Substitutions in a minibinder against a Bacillus transcriptional regulator

The target is a helix-turn-helix transcriptional regulator from Bacillus.

Target sequence: MEIDLSNLSLGEKLRLKRRLGNLSQVQLCLELGLSHTDVPVISQIENGHIEKLPKKFVEPINKYLDIKE

Starting binder sequence: MSEEEAEEELRELRKAIKEQKKIAEEYKGEPVSPEQVEDLREQVEYFKGYLEEIKADPTISAEDKEKIAKAIEELIRVYEEHYRELLRRLLQ

Here is the predicted structure of the unmutated complex.
Amino acid sequence: MEIDLSNLSLGEKLRLKRRLGNLSQVQLCLELGLSHTDVPVISQIENGHIEKLPKKFVEPINKYLDIKE
Amino acid sequence: MSEEEAEEELRELRKAIKEQKKIAEEYKGEPVSPEQVEDLREQVEYFKGYLEEIKADPTISAEDKEKIAKAIEELIRVYEEHYRELLRRLLQ
Repeated sequence: MEIDLSNLSLGEKLRLKRRLGNLSQVQLCLELGLSHTDVPVISQIENGHIEKLPKKFVEPINKYLDIKE
Repeated sequence: MSEEEAEEELRELRKAIKEQKKIAEEYKGEPVSPEQVEDLREQVEYFKGYLEEIKADPTISAEDKEKIAKAIEELIRVYEEHYRELLRRLLQ
């Protein structure tokens, strides 16, 4: 079965890549140079509850997902 | 840990508490997945370890330790309550 990522939201892509890499949300934060207290925001993003990415998170998440701006 | 660093950590912990409470409220009535339950469990474990690190750190003033530890304990409580609620729903 081929996974079609074009239908996934940004948050769904983030969760999928993170879990495939065996990272907890806090480990993702630390790896991206974010704070361990940013986990609730990462959770909100992954759950699709944030309409627009907060500025602090734009570049780190885009780089992690290999998204060209 | 400097006074400035302690103030920043307290501010960030309090912000995290508010954000996690919002997440818990938003999840009432939403579908629950095993991944979300596992994510919450991992966060509880992490902050319990962090709490112990703060308590054991000789470079942090007693006043700052008390404030930071109290904030971490509240964050843990919020995560644990959310974890238990989602786990209960997943197992029904």

All structures described here are computer models, and every effect on binding is predicted from them rather than measured.

The first round tests A16N, and the variant is predicted to recognize the target less well than its parent, the best design so far. Ala16, in the binder's first helix, rests against Thr37 and Pro40 of the target. With asparagine there, the model cannot place the binder reliably. A larger, polar side chain probably fits poorly where a methyl group sufficed.

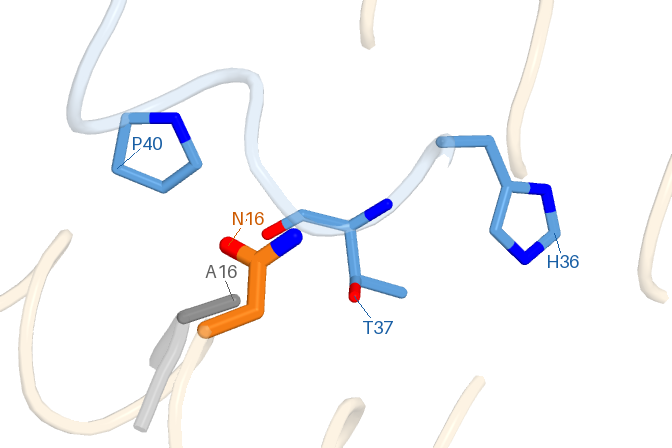
A16N, with the old side chain in gray, the new one in orange, and target residues His36, Thr37 and Pro40 in blue. Throughout, dashed lines are the polar contacts of just the one model drawn; the description keeps to bonds found in a majority of the models.

Relative to the parent, L13S makes the predicted interaction weaker. Binder Leu13, one turn earlier in the same helix, packs against the target's Thr37, whereas the serine variant has no dependable binding arrangement. Serine is short and polar, and presumably cannot replace the nonpolar cover that leucine provides.

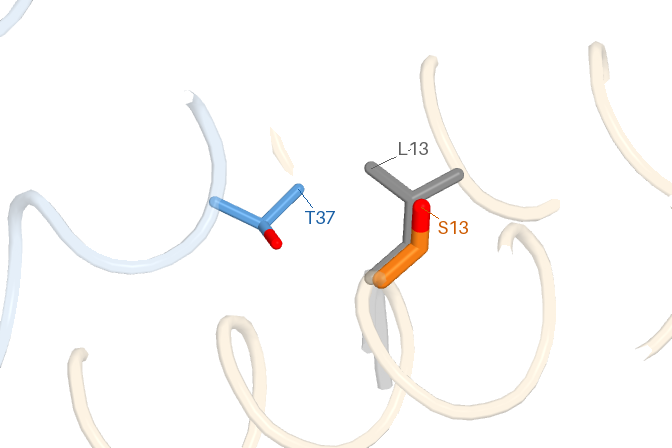
L13S beside target Thr37.

E19K keeps predicted affinity at about the parent's level. Glu19, further along the first helix, lies against Pro40 of the target, and lysine touches both Pro40 and Val41. Tolerance of a charge reversal suggests that the contact uses the hydrocarbon stem common to both side chains.

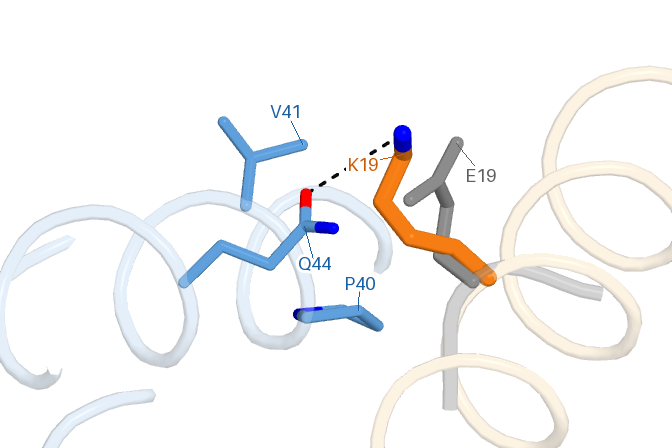
E19K with target Pro40, Val41 and Gln44.

For Q43N, the predicted verdict is a much improved binder. In the binder's second helix, Gln43 packs against the target's Val39, while Asn43 instead forms a hydrogen bond to the target's Gln25. Removing one methylene appears to bring the amide into position for a polar partner. This variant becomes the parent.

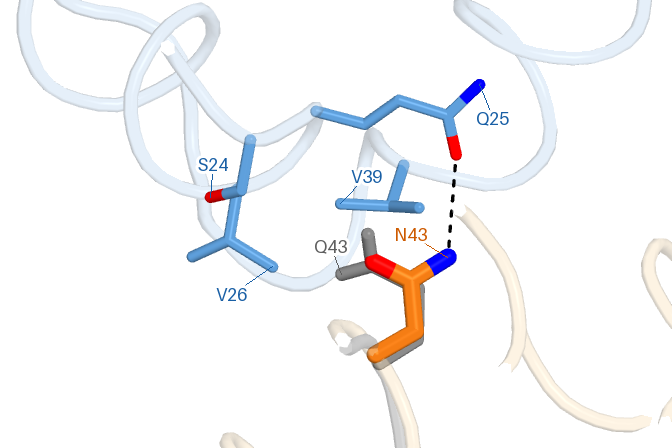
Q43N with target Ser24, Gln25, Val26 and Val39.

In the next round, Y50N is expected to bind on a par with the parent. The ring of Tyr50, in the second helix, lies against the target's His36, which asparagine only grazes. That ring contact seems dispensable, perhaps because other binder residues also surround the histidine.

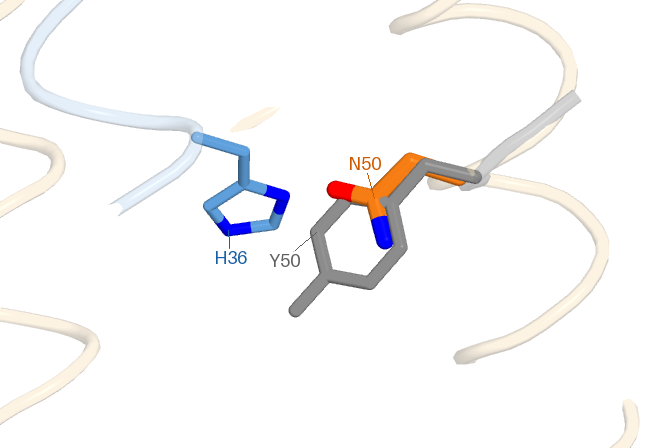
Y50N beside target His36.

In the Y27F variant, modelled recognition of the target is intact. Tyr27, late in the first helix, hydrogen-bonds to the target's Asn47 and packs against both it and His49. Phenylalanine lacks the hydroxyl and retains only a faint contact with Asn47, so the tyrosine's interactions appear to bring little net benefit.

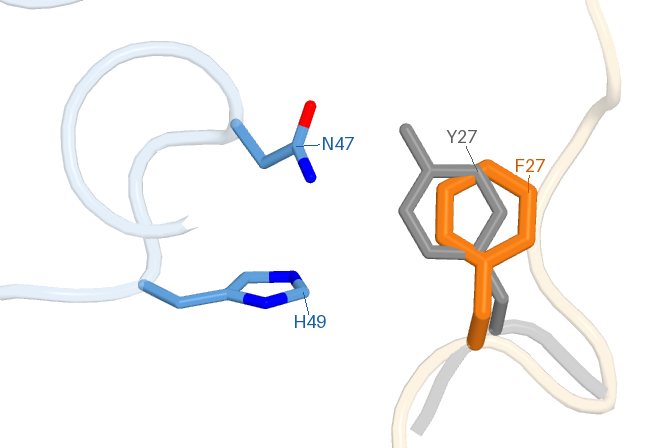
Y27F with target Asn47 and His49.

F47L makes the computed interaction much weaker. In the current parent, Phe47 of the second helix packs against the target's His36, but leucine has no persistent contact with the target. A flat aromatic ring may meet the imidazole in a way that a shorter, branched chain cannot, and it may also support the binder's own helix packing.

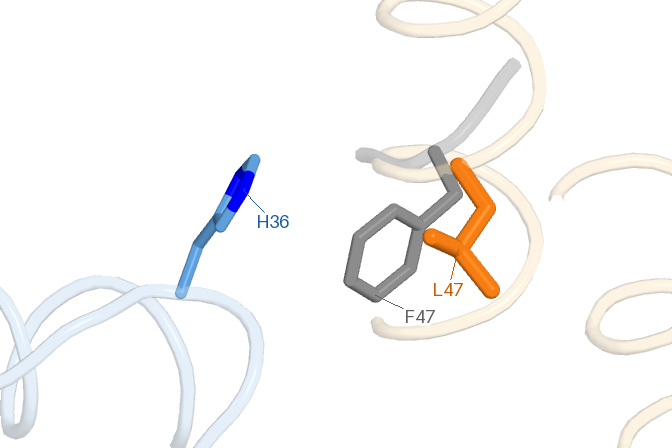
F47L beside target His36.

With the parent as baseline, Y27Q raises predicted affinity. The binder gives up the tyrosine's hydrogen bond to target Asn47 and its packing on Asn47 and His49, and glutamine merely brushes Asn47. These contacts do not explain the gain. Since phenylalanine was neutral, a flexible polar chain may simply sit more easily here than a ring. Y27Q is carried forward with Q43N.

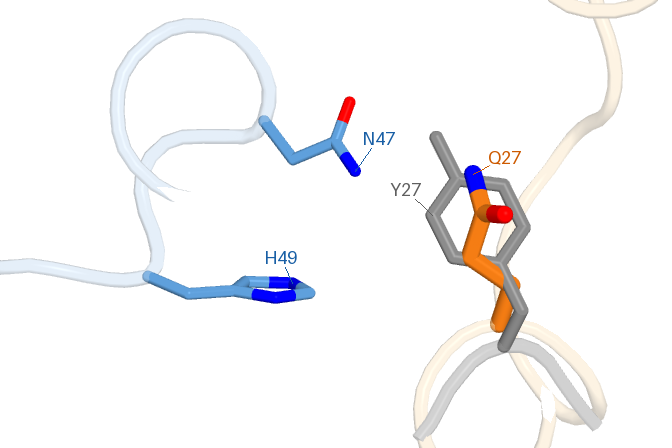
Y27Q with target Asn47 and His49.

The variant E30V+D39V is judged, in prediction, a severely impaired binder. Glu30, in the loop after the first helix, hydrogen-bonds to the target's His49, a contact that valine loses. Asp39, in the second helix, forms salt bridges with the target's Arg15, Arg18 and Arg19, whereas Val39 keeps only the packing against Gln25. Binder Glu35 picks up a bridge to Arg19, but other contacts, including that of Phe47, disappear. Removing a carboxylate from an arginine cluster is a plausible cause, although the two substitutions cannot be separated.

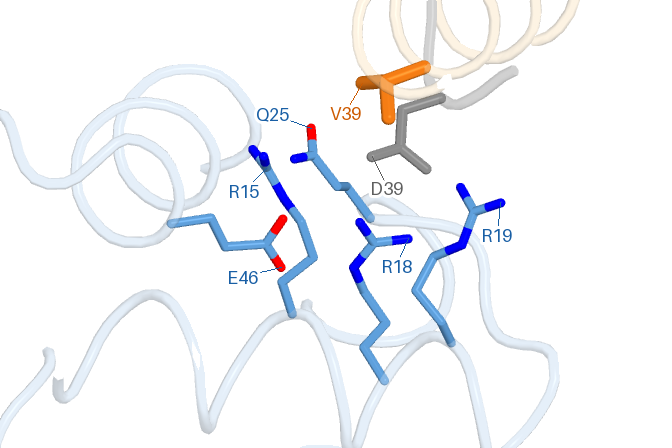
D39V with target Arg15, Arg18, Arg19, Gln25 and Glu46.

Y79R is likely to give a far poorer binder than the parent. Tyr79, in the third helix, only skims the target's Val39 and Pro40, and arginine does much the same, with a light touch on Ser43. Elsewhere, binder residues Glu26, Glu42 and Phe47 lose their packing on the target. The damage may be indirect, with a charged side chain unsettling the helices that present those residues.

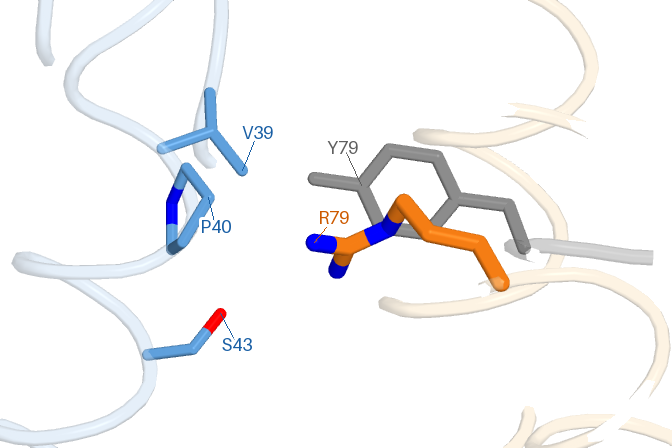
Y79R with target Val39, Pro40 and Ser43.

In the I23L+E26K variant, predicted recognition is better. Both positions lie in the first helix. Ile23 packs against the target's Pro40 and Gln44, and leucine shifts this contact to Ser43 and Gln44. Lys26 still lies against the target's His49 but lacks the glutamate's hydrogen bonds to it and to Gln44. Nearby, binder Glu19 moves from Pro40 to Val41 and gains a hydrogen bond with Gln44 involving the backbone, while Ala16 regains Thr37. The helix seems to settle more favorably, though neither substitution can be credited alone. Both pass into the new parent.

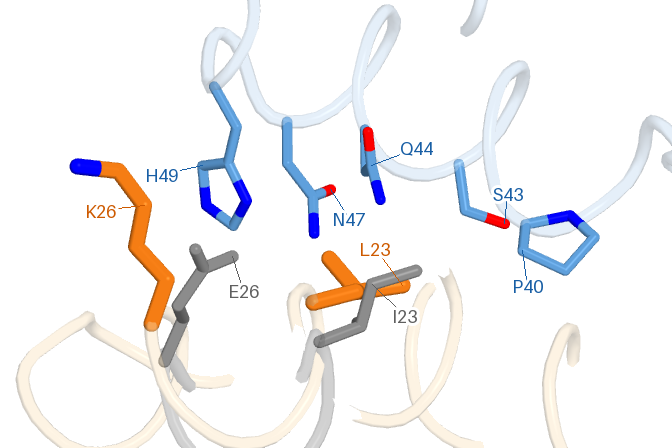
I23L+E26K with target Pro40, Ser43, Gln44, Asn47 and His49.

E19N+Y46F makes the modelled interaction neither stronger nor weaker. Asn19 keeps the backbone hydrogen bond with the target's Gln44, but loses the glutamate's other bond to it and the packing on Val41. In the second helix, Phe46 packs against target Val26 and His36 as tyrosine did, without the hydrogen bond to His36. Binder Tyr50 now bonds to that histidine, and Leu23 extends to the target's Asn47 and His49, which may compensate. The parent is retained.

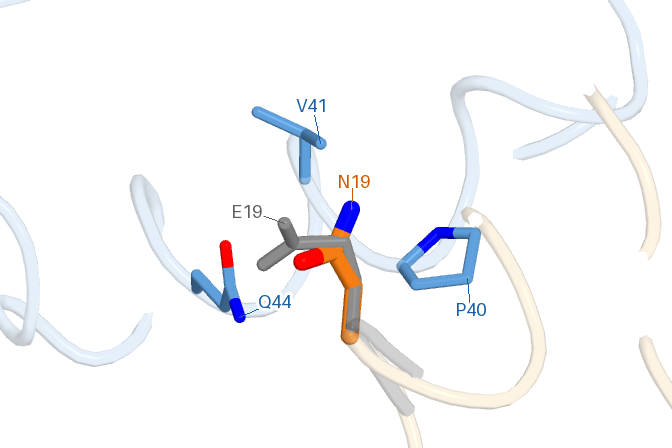
E19N with target Pro40, Val41 and Gln44.

Against the same baseline, A16L sharply lowers predicted affinity. Leucine touches the same target residues as alanine, Thr37 and Pro40, but binder Leu13 loses Thr37 and Glu19 slips from Val41 back to Pro40. Added salt bridges from the second helix do not rescue it. With polar asparagine and nonpolar leucine both unfavorable, size is the likely limit at position 16.

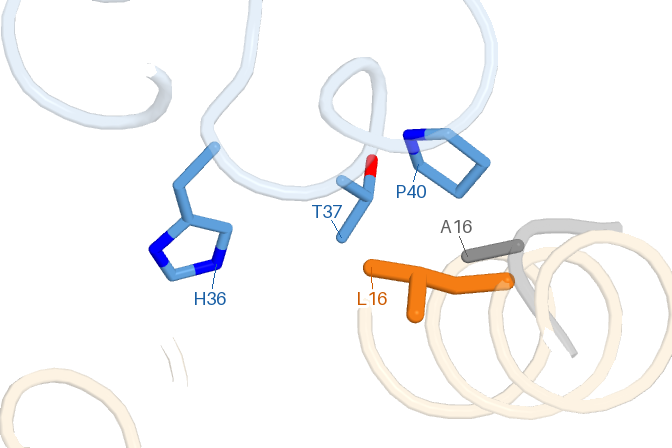
A16L with target His36, Thr37 and Pro40.

The computed verdict on Q20R+Q27H is a greatly impaired binder. Gln20, in the first helix, packs against the target's Pro40, while arginine hydrogen-bonds to Ser43 instead. His27, like the glutamine it replaces, has little contact with the target. Binder Ala16 loses Pro40, and Glu19 loses Val41 and the backbone bond with Gln44. The new hydrogen bond may come at the price of a displaced helix, but either substitution could be responsible.

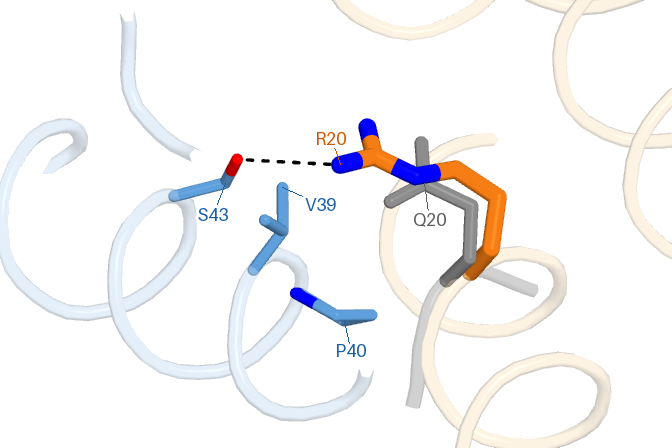
Q20R with target Val39, Pro40 and Ser43.

L23I+Q36E is expected to bind more poorly than the parent. The restored isoleucine returns from the target's Ser43 to Pro40 while keeping Gln44. Glu36, early in the second helix, hydrogen-bonds to the target's Asn47 as glutamine did. Binder Glu19 again loses Val41 and the backbone bond with Gln44. This is consistent with leucine helping to seat the first helix, although the added charge at position 36 may also matter.

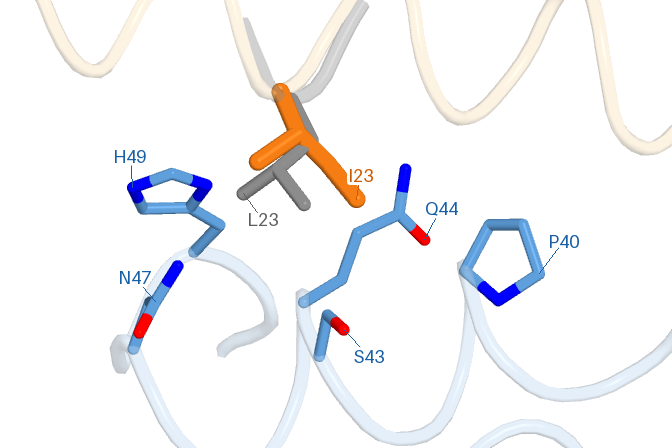
L23I with target Pro40, Ser43, Gln44, Asn47 and His49.

In the L13Q variant, modelled recognition is poorer. Glutamine makes only glancing contact with the target's His36 and Thr37, in place of leucine's packing on Thr37, and binder Glu9 loses its hydrogen bond to His36. Both a short and a long polar replacement have now fared worse, which suggests that position 13 needs nonpolar character.

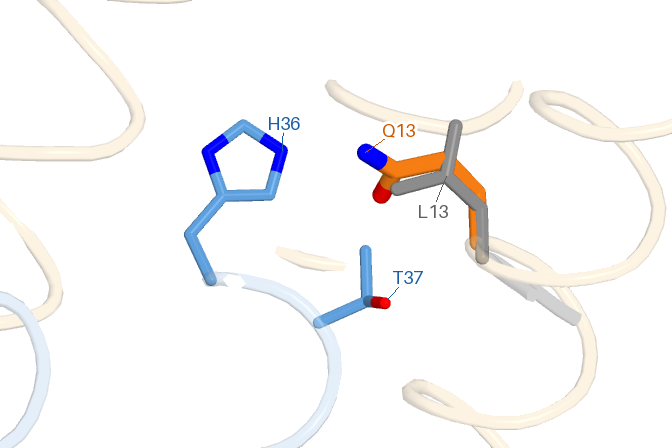
L13Q with target His36 and Thr37.

Relative to the parent, Q36W+E38Q makes the predicted interaction weaker. Tryptophan preserves the hydrogen bond to the target's Asn47, and position 38, also in the second helix, stays at the fringe of the target's Arg19. Binder Glu35 and Glu42 even gain salt bridges to target Arg15 and Arg19, respectively. The contacts do not account for the decline, which could reflect the bulky indole or the loss of negative charge near the arginines.

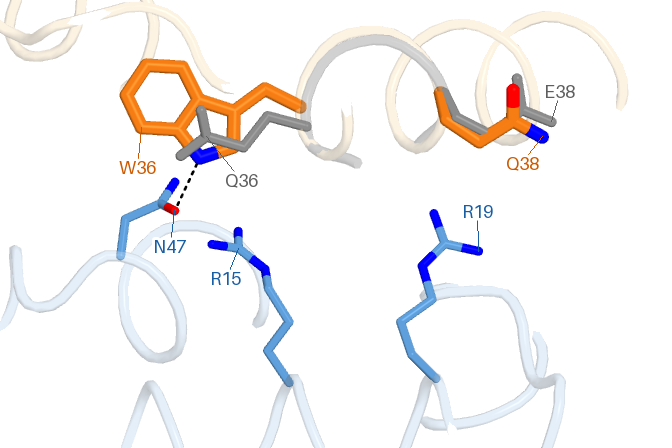
Q36W+E38Q with target Arg15, Arg19 and Asn47.

Q20M holds computed affinity at baseline. Methionine packs against the target's Pro40 as glutamine does, suggesting that an uncharged chain of this length is sufficient. Binder Phe47 loses its contact with His36 at no apparent cost, a hint that the earlier F47L penalty involved more than that contact.

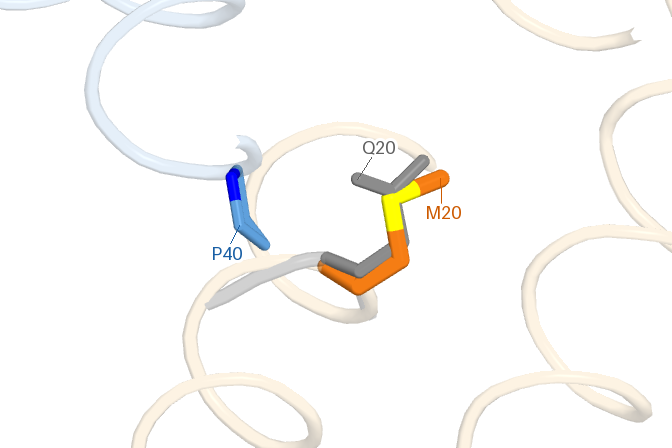
Q20M beside target Pro40.

For E38D, the predicted verdict is an equivalent binder. Glu38 hardly reaches the target's Arg19, whereas aspartate forms a salt bridge with it. The bridge may add little because binder Asp39 already pairs with that arginine, and because exposed ion pairs compete with water. The parent is unchanged.

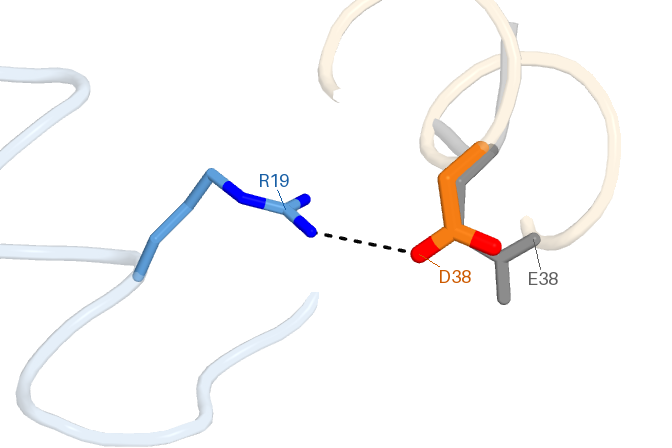
E38D beside target Arg19.

The best design overall is I23L+E26K+Y27Q+Q43N. It is predicted to bind far better than the starting design, and its interface is modelled with confidence.

Final binder sequence: MSEEEAEEELRELRKAIKEQKKLAEKQKGEPVSPEQVEDLRENVEYFKGYLEEIKADPTISAEDKEKIAKAIEELIRVYEEHYRELLRRLLQ

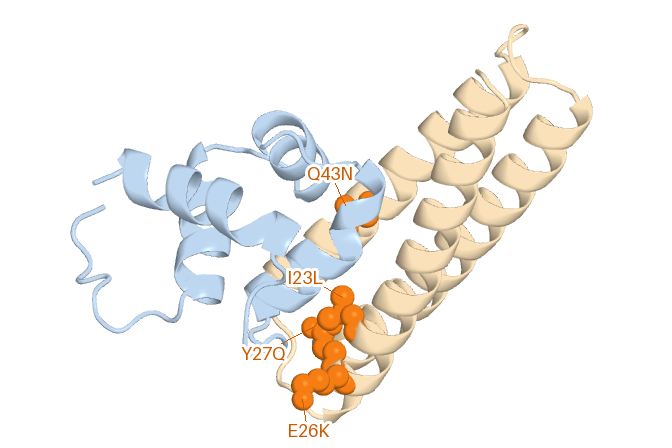
The final complex, with the target in pale blue, the binder in pale orange, and side chains that differ from the start as orange spheres.

For this target, the predictions favor a first helix that fits closely along the surface from Thr37 to Gln44. That calls for nonpolar leucine at binder position 13, small alanine at 16, and glutamine or methionine at 20. Leu23 and Lys26 are favored as a pair, position 19 accepts either charge, and position 27 does better with glutamine than with tyrosine or phenylalanine.

On the second helix, the clearest gain comes from Asn43, which hydrogen-bonds to the target's Gln25. Phe47 is best left aromatic, and the ring at 46 is retained against target Val26 and His36, while the ring at 50 can be spared. Asp39 at the target's arginine cluster, Glu30 at His49 and Gln36 at Asn47 are worth preserving, though each was changed only alongside another substitution.

The predictions disfavor bulk at binder position 16, polar residues at 13, leucine at 47 and arginine in place of the third helix's Tyr79. An added hydrogen bond or salt bridge does not by itself improve predicted binding, and preserving the close fit of the helices appears to matter more.